How can a binder cover exposed aromatic rings while also satisfying the charged side chains, amides and backbone groups that surround them? That is the problem posed by this site on bacterial glycerol-3-phosphate cytidylyltransferase, where helices and loops set tryptophan and phenylalanine among polar neighbours. The binder is a nanobody. All structures here are computed, and so is every judgment that a change strengthens, weakens or preserves binding; nothing is measured.

Target sequence: MKKIITYGTFDLLHWGHIRLLERAKELGDHLTVVLSTDEFNQLKDKKAFHNYEQRKYLLEAIKHVDKVIPETSWNQKIADIQTNQIDIFVMGDDWKGQFDFLTPYCNVCYLERTKNISTTYIKQQLAGSIET

Starting nanobody: QVQLQESGGGLVQPGGSLRLSCAASGDVSSIYLMGWYRQSPGKQRELVATIFSNGRTIHVYSVKGRFTISRENAKNAWYLQMNSLKPEDTGVYYCHAVFKNERDSWGQGTQVTVSS

Co-folded model of the target and the binder:
Amino acid sequence: MKKIITYGTFDLLHWGHIRLLERAKELGDHLTVVLSTDEFNQLKDKKAFHNYEQRKYLLEAIKHVDKVIPETSWNQKIADIQTNQIDIFVMGDDWKGQFDFLTPYCNVCYLERTKNISTTYIKQQLAGSIET
Amino acid sequence: QVQLQESGGGLVQPGGSLRLSCAASGDVSSIYLMGWYRQSPGKQRELVATIFSNGRTIHVYSVKGRFTISRENAKNAWYLQMNSLKPEDTGVYYCHAVFKNERDSWGQGTQVTVSS
């Protein structure tokens, strides 16, 4: 059984998020998502539209996601990997290289983000009829 | 073990500038990120800015455009350039290192006072 871990805020879920989670799950058998708490997002100068509980509820409804745990600090990744017996650490390739220090603990994989699909693209398709 | 020492604090008028320095001793190649935090009187310590080993930076909204975190590799030093200082920026500023083994270390702090 290969266990996969990935990290993020996953706010306002869109097709690109789901594709990343699908591709992460396809690397193994069990996907744990470590979801940034509202407090940790505030530390990172990030204000999610949905609060932590709402984002967790949405993630747990996704068939590719097996477990959701909180991200509360910069320095929990080694402990998360060891405690959950993780085989593969996955992030989007906009972080390429940044987490290579984790290679003594598990495999590190960077997945190419889905190009030409974004929140901006979706909003553009909708914006002719909806203003918020 | 890495030890951190802040310097460059002081008293400054509103609108003024200061440059904080964080000097690291020991094996700095083990640092995965460095952050500046501040603690205002009667408040909790809060993040100001972060720089990752790959050079990526984060600045909190209240200081974006006014403060800049940077690194000087030749000197094993990190800086916080603080421009357009306001009274609400008053506090003790700490540097904080998170290492690749995910242990962390804090400096002793340097006082910044912006007096109107």

Numbering runs sequentially along each chain and follows no antibody scheme. Changes are always in the nanobody, whose binding loops are CDR1, CDR2 and CDR3. Each variant is built on, and compared with, the best design so far, called the incumbent.

What happens when T50S in CDR2 is paired with E102T in CDR3? T50 only grazes target W74, whereas E102 lies along target N75 to I78, hydrogen-bonding to the backbone of K77 and I78 and through its own backbone to N75.

Result: The variant is predicted to bind worse, and cannot be placed reliably on the target. Threonine may be too short to replace the glutamate's hydrogen bonds, though T50S could also contribute.

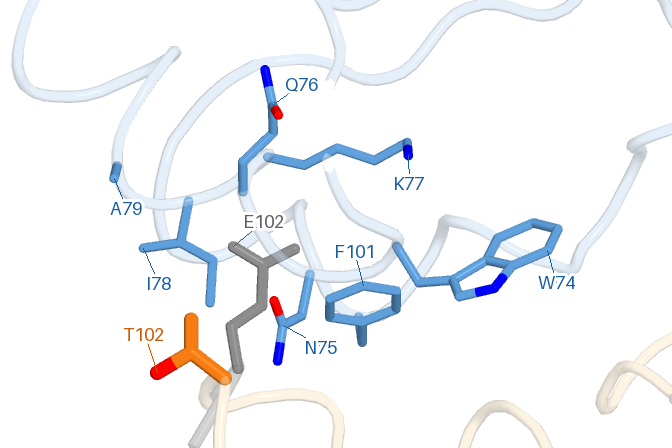
E102T beside target N75 to I78, with the old side chain gray, the new one orange and target residues blue. Dashes in these pictures mark polar contacts in a single prediction; some don't hold up in repeat predictions, and the text doesn't count them.

How do I58A and V98L fare together? In CDR2, I58 rests against target K44 and W74; in CDR3, V98 just brushes target W74 and N75.

Result: The pair is expected to reduce affinity, and no dependable binding arrangement emerges. Alanine plausibly gives up nonpolar cover over the tryptophan, but this variant does not separate the two changes.

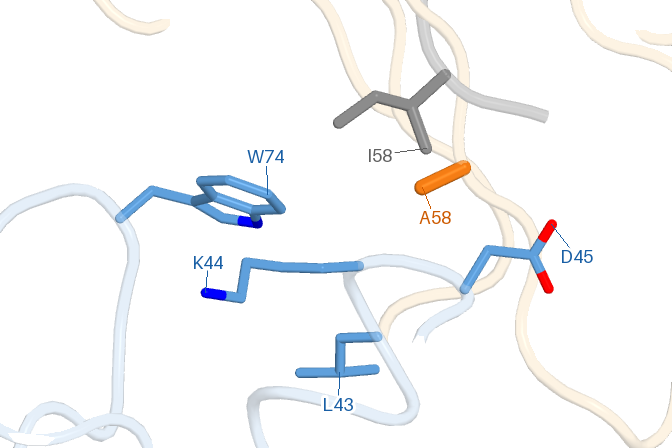
I58A with target L43, K44, D45 and W74.

What does N54K do on its own? This CDR2 asparagine sits against target Q98.

Result: N54K is predicted to be beneficial, and the variant becomes the incumbent. K54 touches target G97 as well as Q98 and makes a backbone hydrogen bond to Q98. Because a backbone bond needs no particular side chain, the gain may reflect how the loop settles more than lysine's charge.

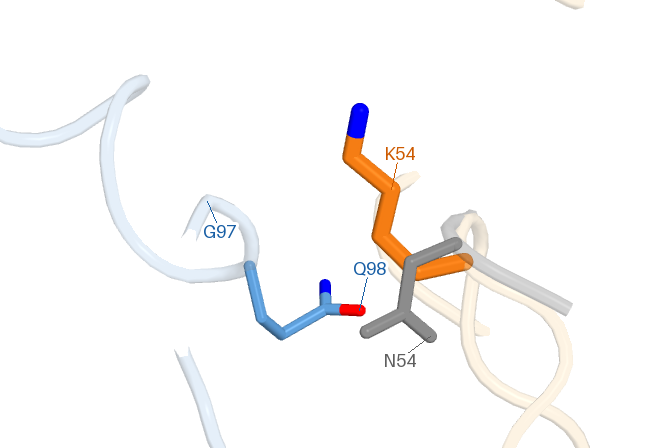
N54K next to target G97 and Q98.

What follows from combining L33M and K100V? L33 in CDR1 contacts target W74, and K100 in CDR3 lies against target F101.

Result: Predicted binding is worse, with no trustworthy placement. Lysine's long hydrocarbon stem can cover an aromatic ring that short, branched valine may not reach, although the effect cannot be pinned on either change.

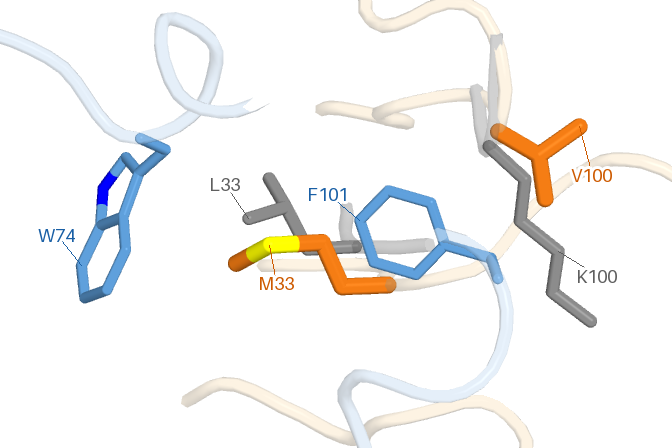
K100V and L33M with target W74 and F101.

What is the effect of Y32A, F52A and E102K together? Y32 in CDR1 meets target Q98, F99 and F101; F52 in CDR2 meets target W74, W95 and Q98; E102 bonds to the target backbone at K77 and I78.

Result: The combination is predicted to be strongly deleterious, and its position on the target is uncertain. It removes two aromatic rings and reverses a charge, so lost packing and lost hydrogen bonds are both plausible causes.

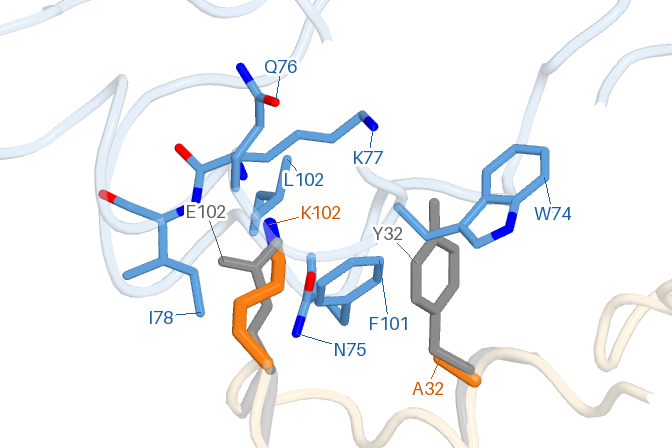
E102K and Y32A near target N75 to I78 and F101, with the variant laid onto the incumbent's pose.

Does N101T matter? This CDR3 asparagine makes only glancing contact with target I78.

Result: The change is predicted to be neutral and is not kept. Threonine has the same marginal contact, which suggests that neither small polar side chain contributes much here.

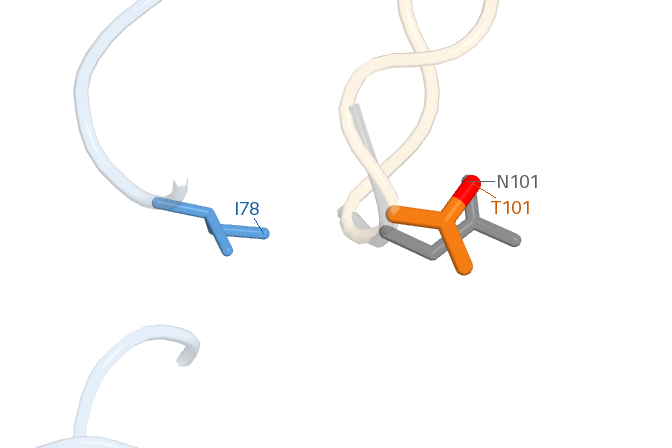
N101T beside target I78.

How does the nanobody respond to L33Y with N101E? L33 leans on target W74, while N101 is at the fringe, by target I78.

Result: A large drop in affinity is expected, and the model finds no convincing fit. A rigid tyrosine ring may crowd the tryptophan, though a cost from the glutamate cannot be excluded.

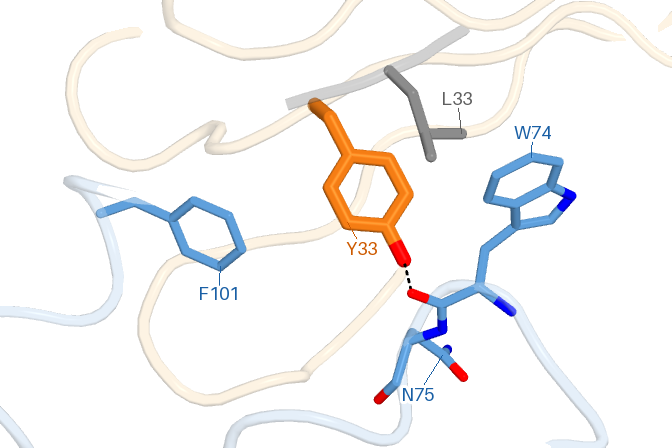
L33Y with target W74, N75 and F101.

What comes of Y32V, L33M and K54N, the last restoring the starting residue? Y32 covers target Q98, F99 and F101, L33 touches target W74, and K54 contacts target G97 and Q98, with a backbone hydrogen bond to the latter.

Result: This variant is predicted to bind far better, and all three changes pass into the new incumbent. V32 still touches target F101, and M33 still touches target W74. Binder V32 and S53 gain backbone hydrogen bonds to target Q98, N54 retains one, and binder E102 now also reaches target F101. A smaller residue at 32 may let the loops close around the glutamine, but the credit belongs to the set.

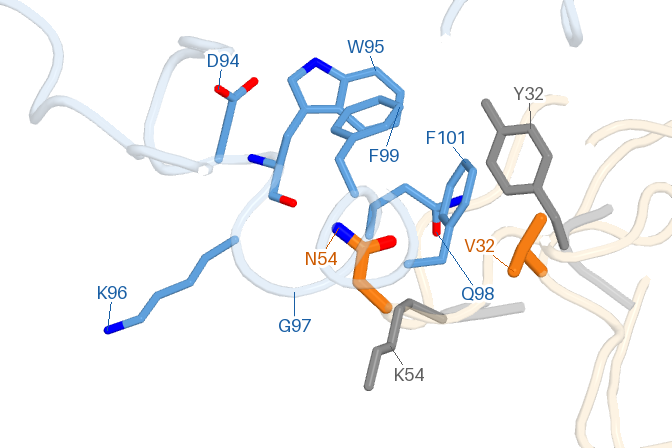
Y32V and K54N with target D94 to F99 and F101.

Where do F52W and E102N lead? F52 nestles against target W74, W95 and Q98, while E102 contacts target N75, K77, I78 and F101.

Result: Affinity is expected to fall sharply, and no reliable complex is modelled. Tryptophan may be too bulky for the phenylalanine's space, and asparagine lacks glutamate's reach and charge; either could be responsible.

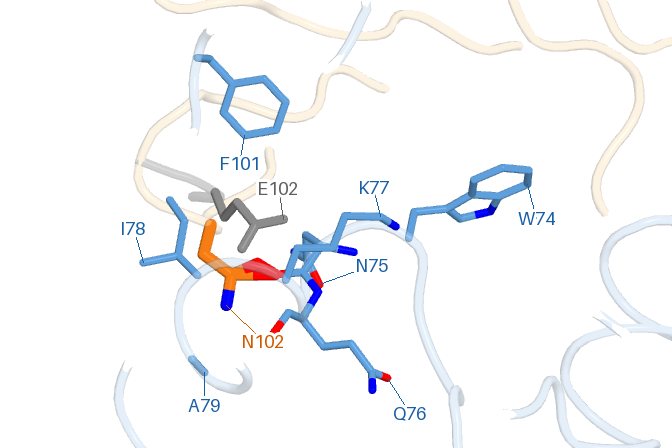
E102N with target W74 to A79 and F101.

What about E102D alone? The glutamate it replaces hydrogen-bonds to the backbone of target K77 and I78.

Result: E102D is predicted to be highly deleterious, leaving no credible placement. Aspartate keeps the charge but is one methylene shorter, so reach appears essential. Target K77 and I78 lie near the start of a helix, where free backbone NH groups typically welcome a precisely positioned carboxylate.

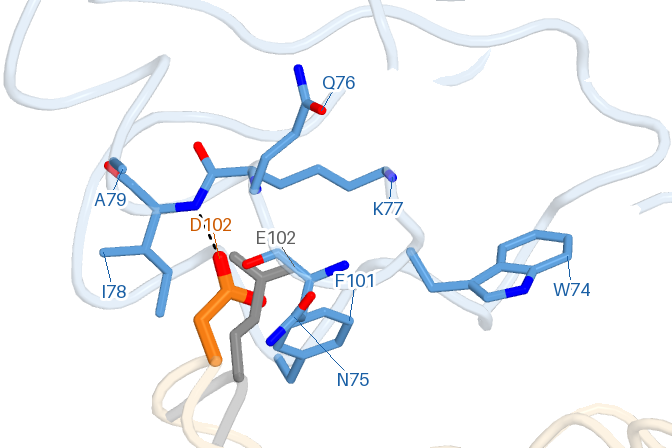
E102D beside target N75, K77, I78 and F101.

How do R56M and E102S compare with the incumbent? R56 in CDR2 forms a salt bridge with target D94 and rests on target W95; E102 holds the target backbone at K77 and I78.

Result: Much worse binding is predicted, without a well-defined pose. Methionine cannot form a salt bridge, but given E102D, shortening residue 102 to serine could be enough to explain the loss.

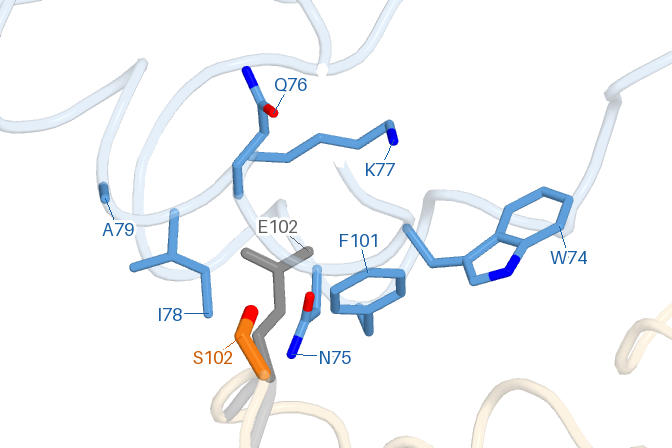
E102S near target N75 to I78, with the variant laid onto the incumbent's pose.

What does F52K do in place of the ring that contacts target W74, W95 and Q98?

Result: It is expected to reduce affinity. The nanobody adopts a different pose, in which K52 lies against target D45. The original niche between two tryptophans probably suits a nonpolar ring better than a flexible chain with a charged tip.

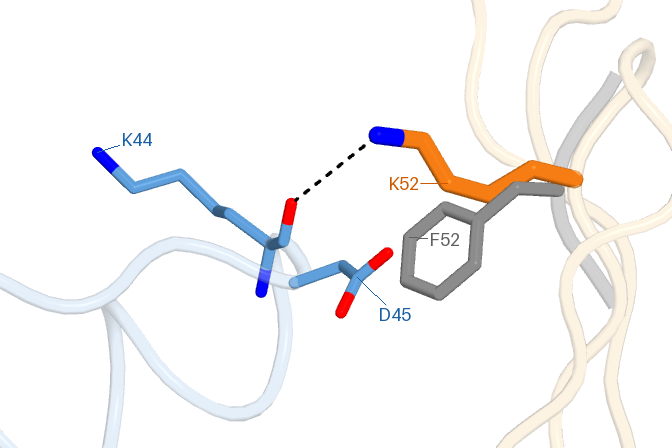
F52K with target K44 and D45, the incumbent laid onto the variant's pose.

What happens with V32W and R56I? V32 touches target F101 and bonds through its backbone to target Q98, while R56 engages target D94 and W95.

Result: The pair is predicted to be severely deleterious, and its contacts cannot be assigned with confidence. A bulky indole at 32 may push the loop away from target Q98, though the salt bridge is removed at the same time.

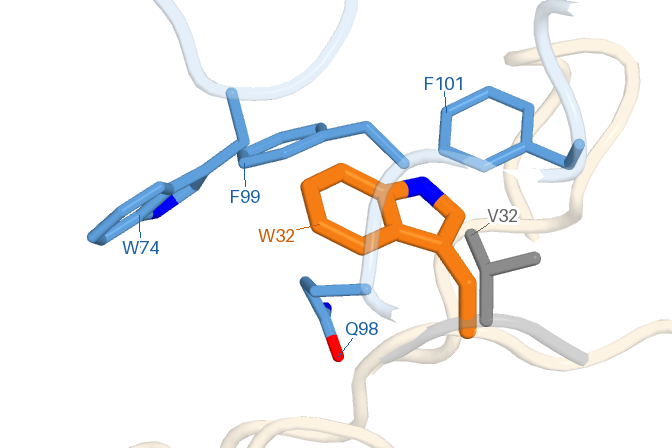
V32W with target W74, Q98, F99 and F101.

How does F52E fare, putting an acid where phenylalanine meets target W74, W95 and Q98?

Result: The variant is predicted to bind worse. The pose shifts, and E52 merely skims target N75. Burying a carboxylate against aromatic rings is likely costly, so neither charge seems suited to this spot.

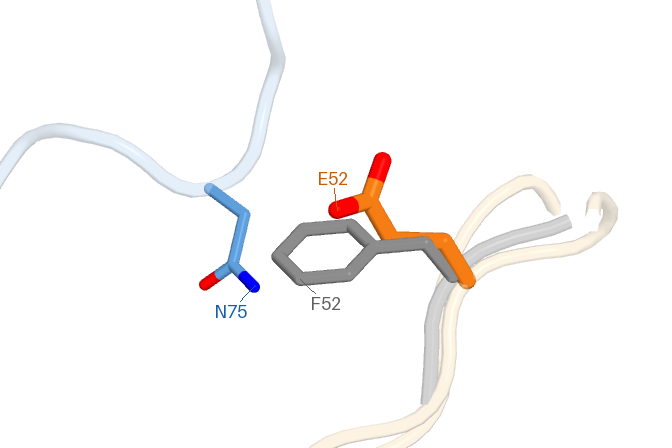
F52E with target N75, the incumbent laid onto the variant's pose.

And what of F52R, which offers a flat guanidinium group in place of the ring touching target W74, W95 and Q98?

Result: A large loss of affinity is expected, with no clear binding arrangement. Arginine can stack on tryptophan, but here its length and charge apparently outweigh that ability.

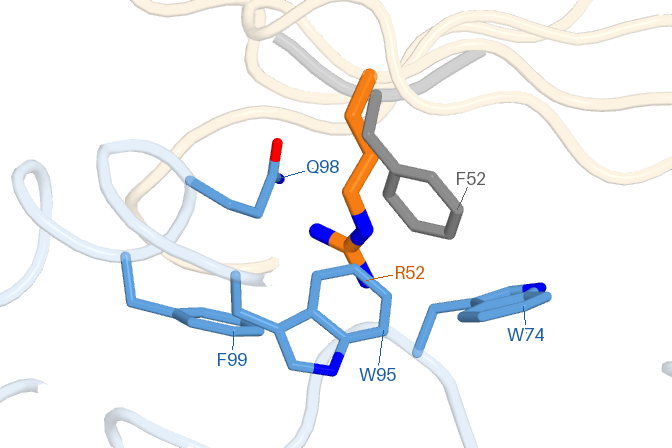
F52R with target W74, W95, Q98 and F99, the variant laid onto the incumbent's pose.

What is the outcome of S53Y with R56I? In CDR2, S53 hydrogen-bonds to target Q98 through both backbone and side chain, and R56 pairs with target D94 while lying on target W95.

Result: The combination is predicted to be neutral, so the incumbent stays. Y53 keeps only the backbone bond, I56 still contacts target W95 without the salt bridge, and binder Y37 gains a hydrogen bond to target W74. The lost interactions may be dispensable or offset by that gain. This also makes V32W the likelier cause of the loss when it accompanies R56I.

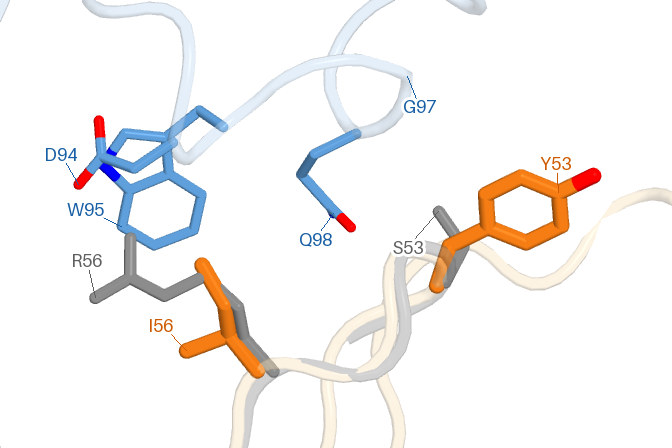
R56I and S53Y with target D94, W95, G97 and Q98.

What do V98L and N101D do together in CDR3? V98 scarcely reaches target N75, and N101 is just in touch with target I78.

Result: They are expected to enhance affinity, and both are kept. L98 fits against target W74 and N75, while D101 remains marginal at target I78. Leucine plausibly fills a gap, although aspartate's charge could also help. The earlier loss with V98L may therefore owe more to its partner, I58A.

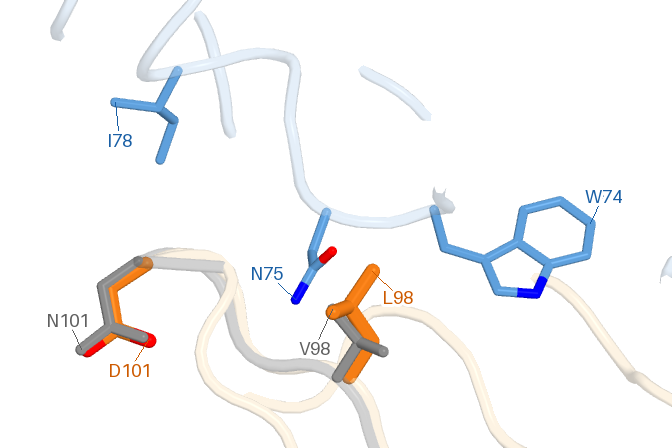
V98L and N101D with target W74, N75 and I78.

This last variant is the best overall, carrying Y32V, L33M, V98L and N101D. It is predicted to bind far better than the starting nanobody, with moderate confidence in the modelled interface.

Final sequence: QVQLQESGGGLVQPGGSLRLSCAASGDVSSIVMMGWYRQSPGKQRELVATIFSNGRTIHVYSVKGRFTISRENAKNAWYLQMNSLKPEDTGVYYCHALFKDERDSWGQGTQVTVSS

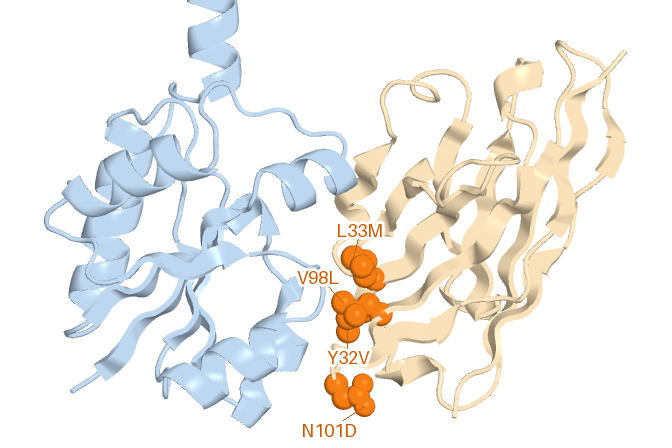
The whole final complex, with the target pale blue, the binder pale orange and side chains that differ from the start as orange spheres.

The predictions favor a binder with two anchors: phenylalanine at 52, against target W74 and W95, and glutamate at 102, long enough to reach the backbone of target K77 and I78. Around them, they favor backbone hydrogen bonds from binder positions 32, 53 and 54 to target Q98. Compact valine at 32 and long-stemmed lysine at 100 cover target F101, while methionine at 33 and leucine at 98 cover target W74, though these preferences come only from combined changes.

Binder position 101 appears to accept several small polar residues, and 53 and 56 tolerate at least one joint replacement. The predictions argue against any charge at 52 and against shortening residue 102, even with its charge preserved. Less certainly, they also disfavor tryptophan at 32 or 52, tyrosine at 33, and trimming the side chains at 58 or 100.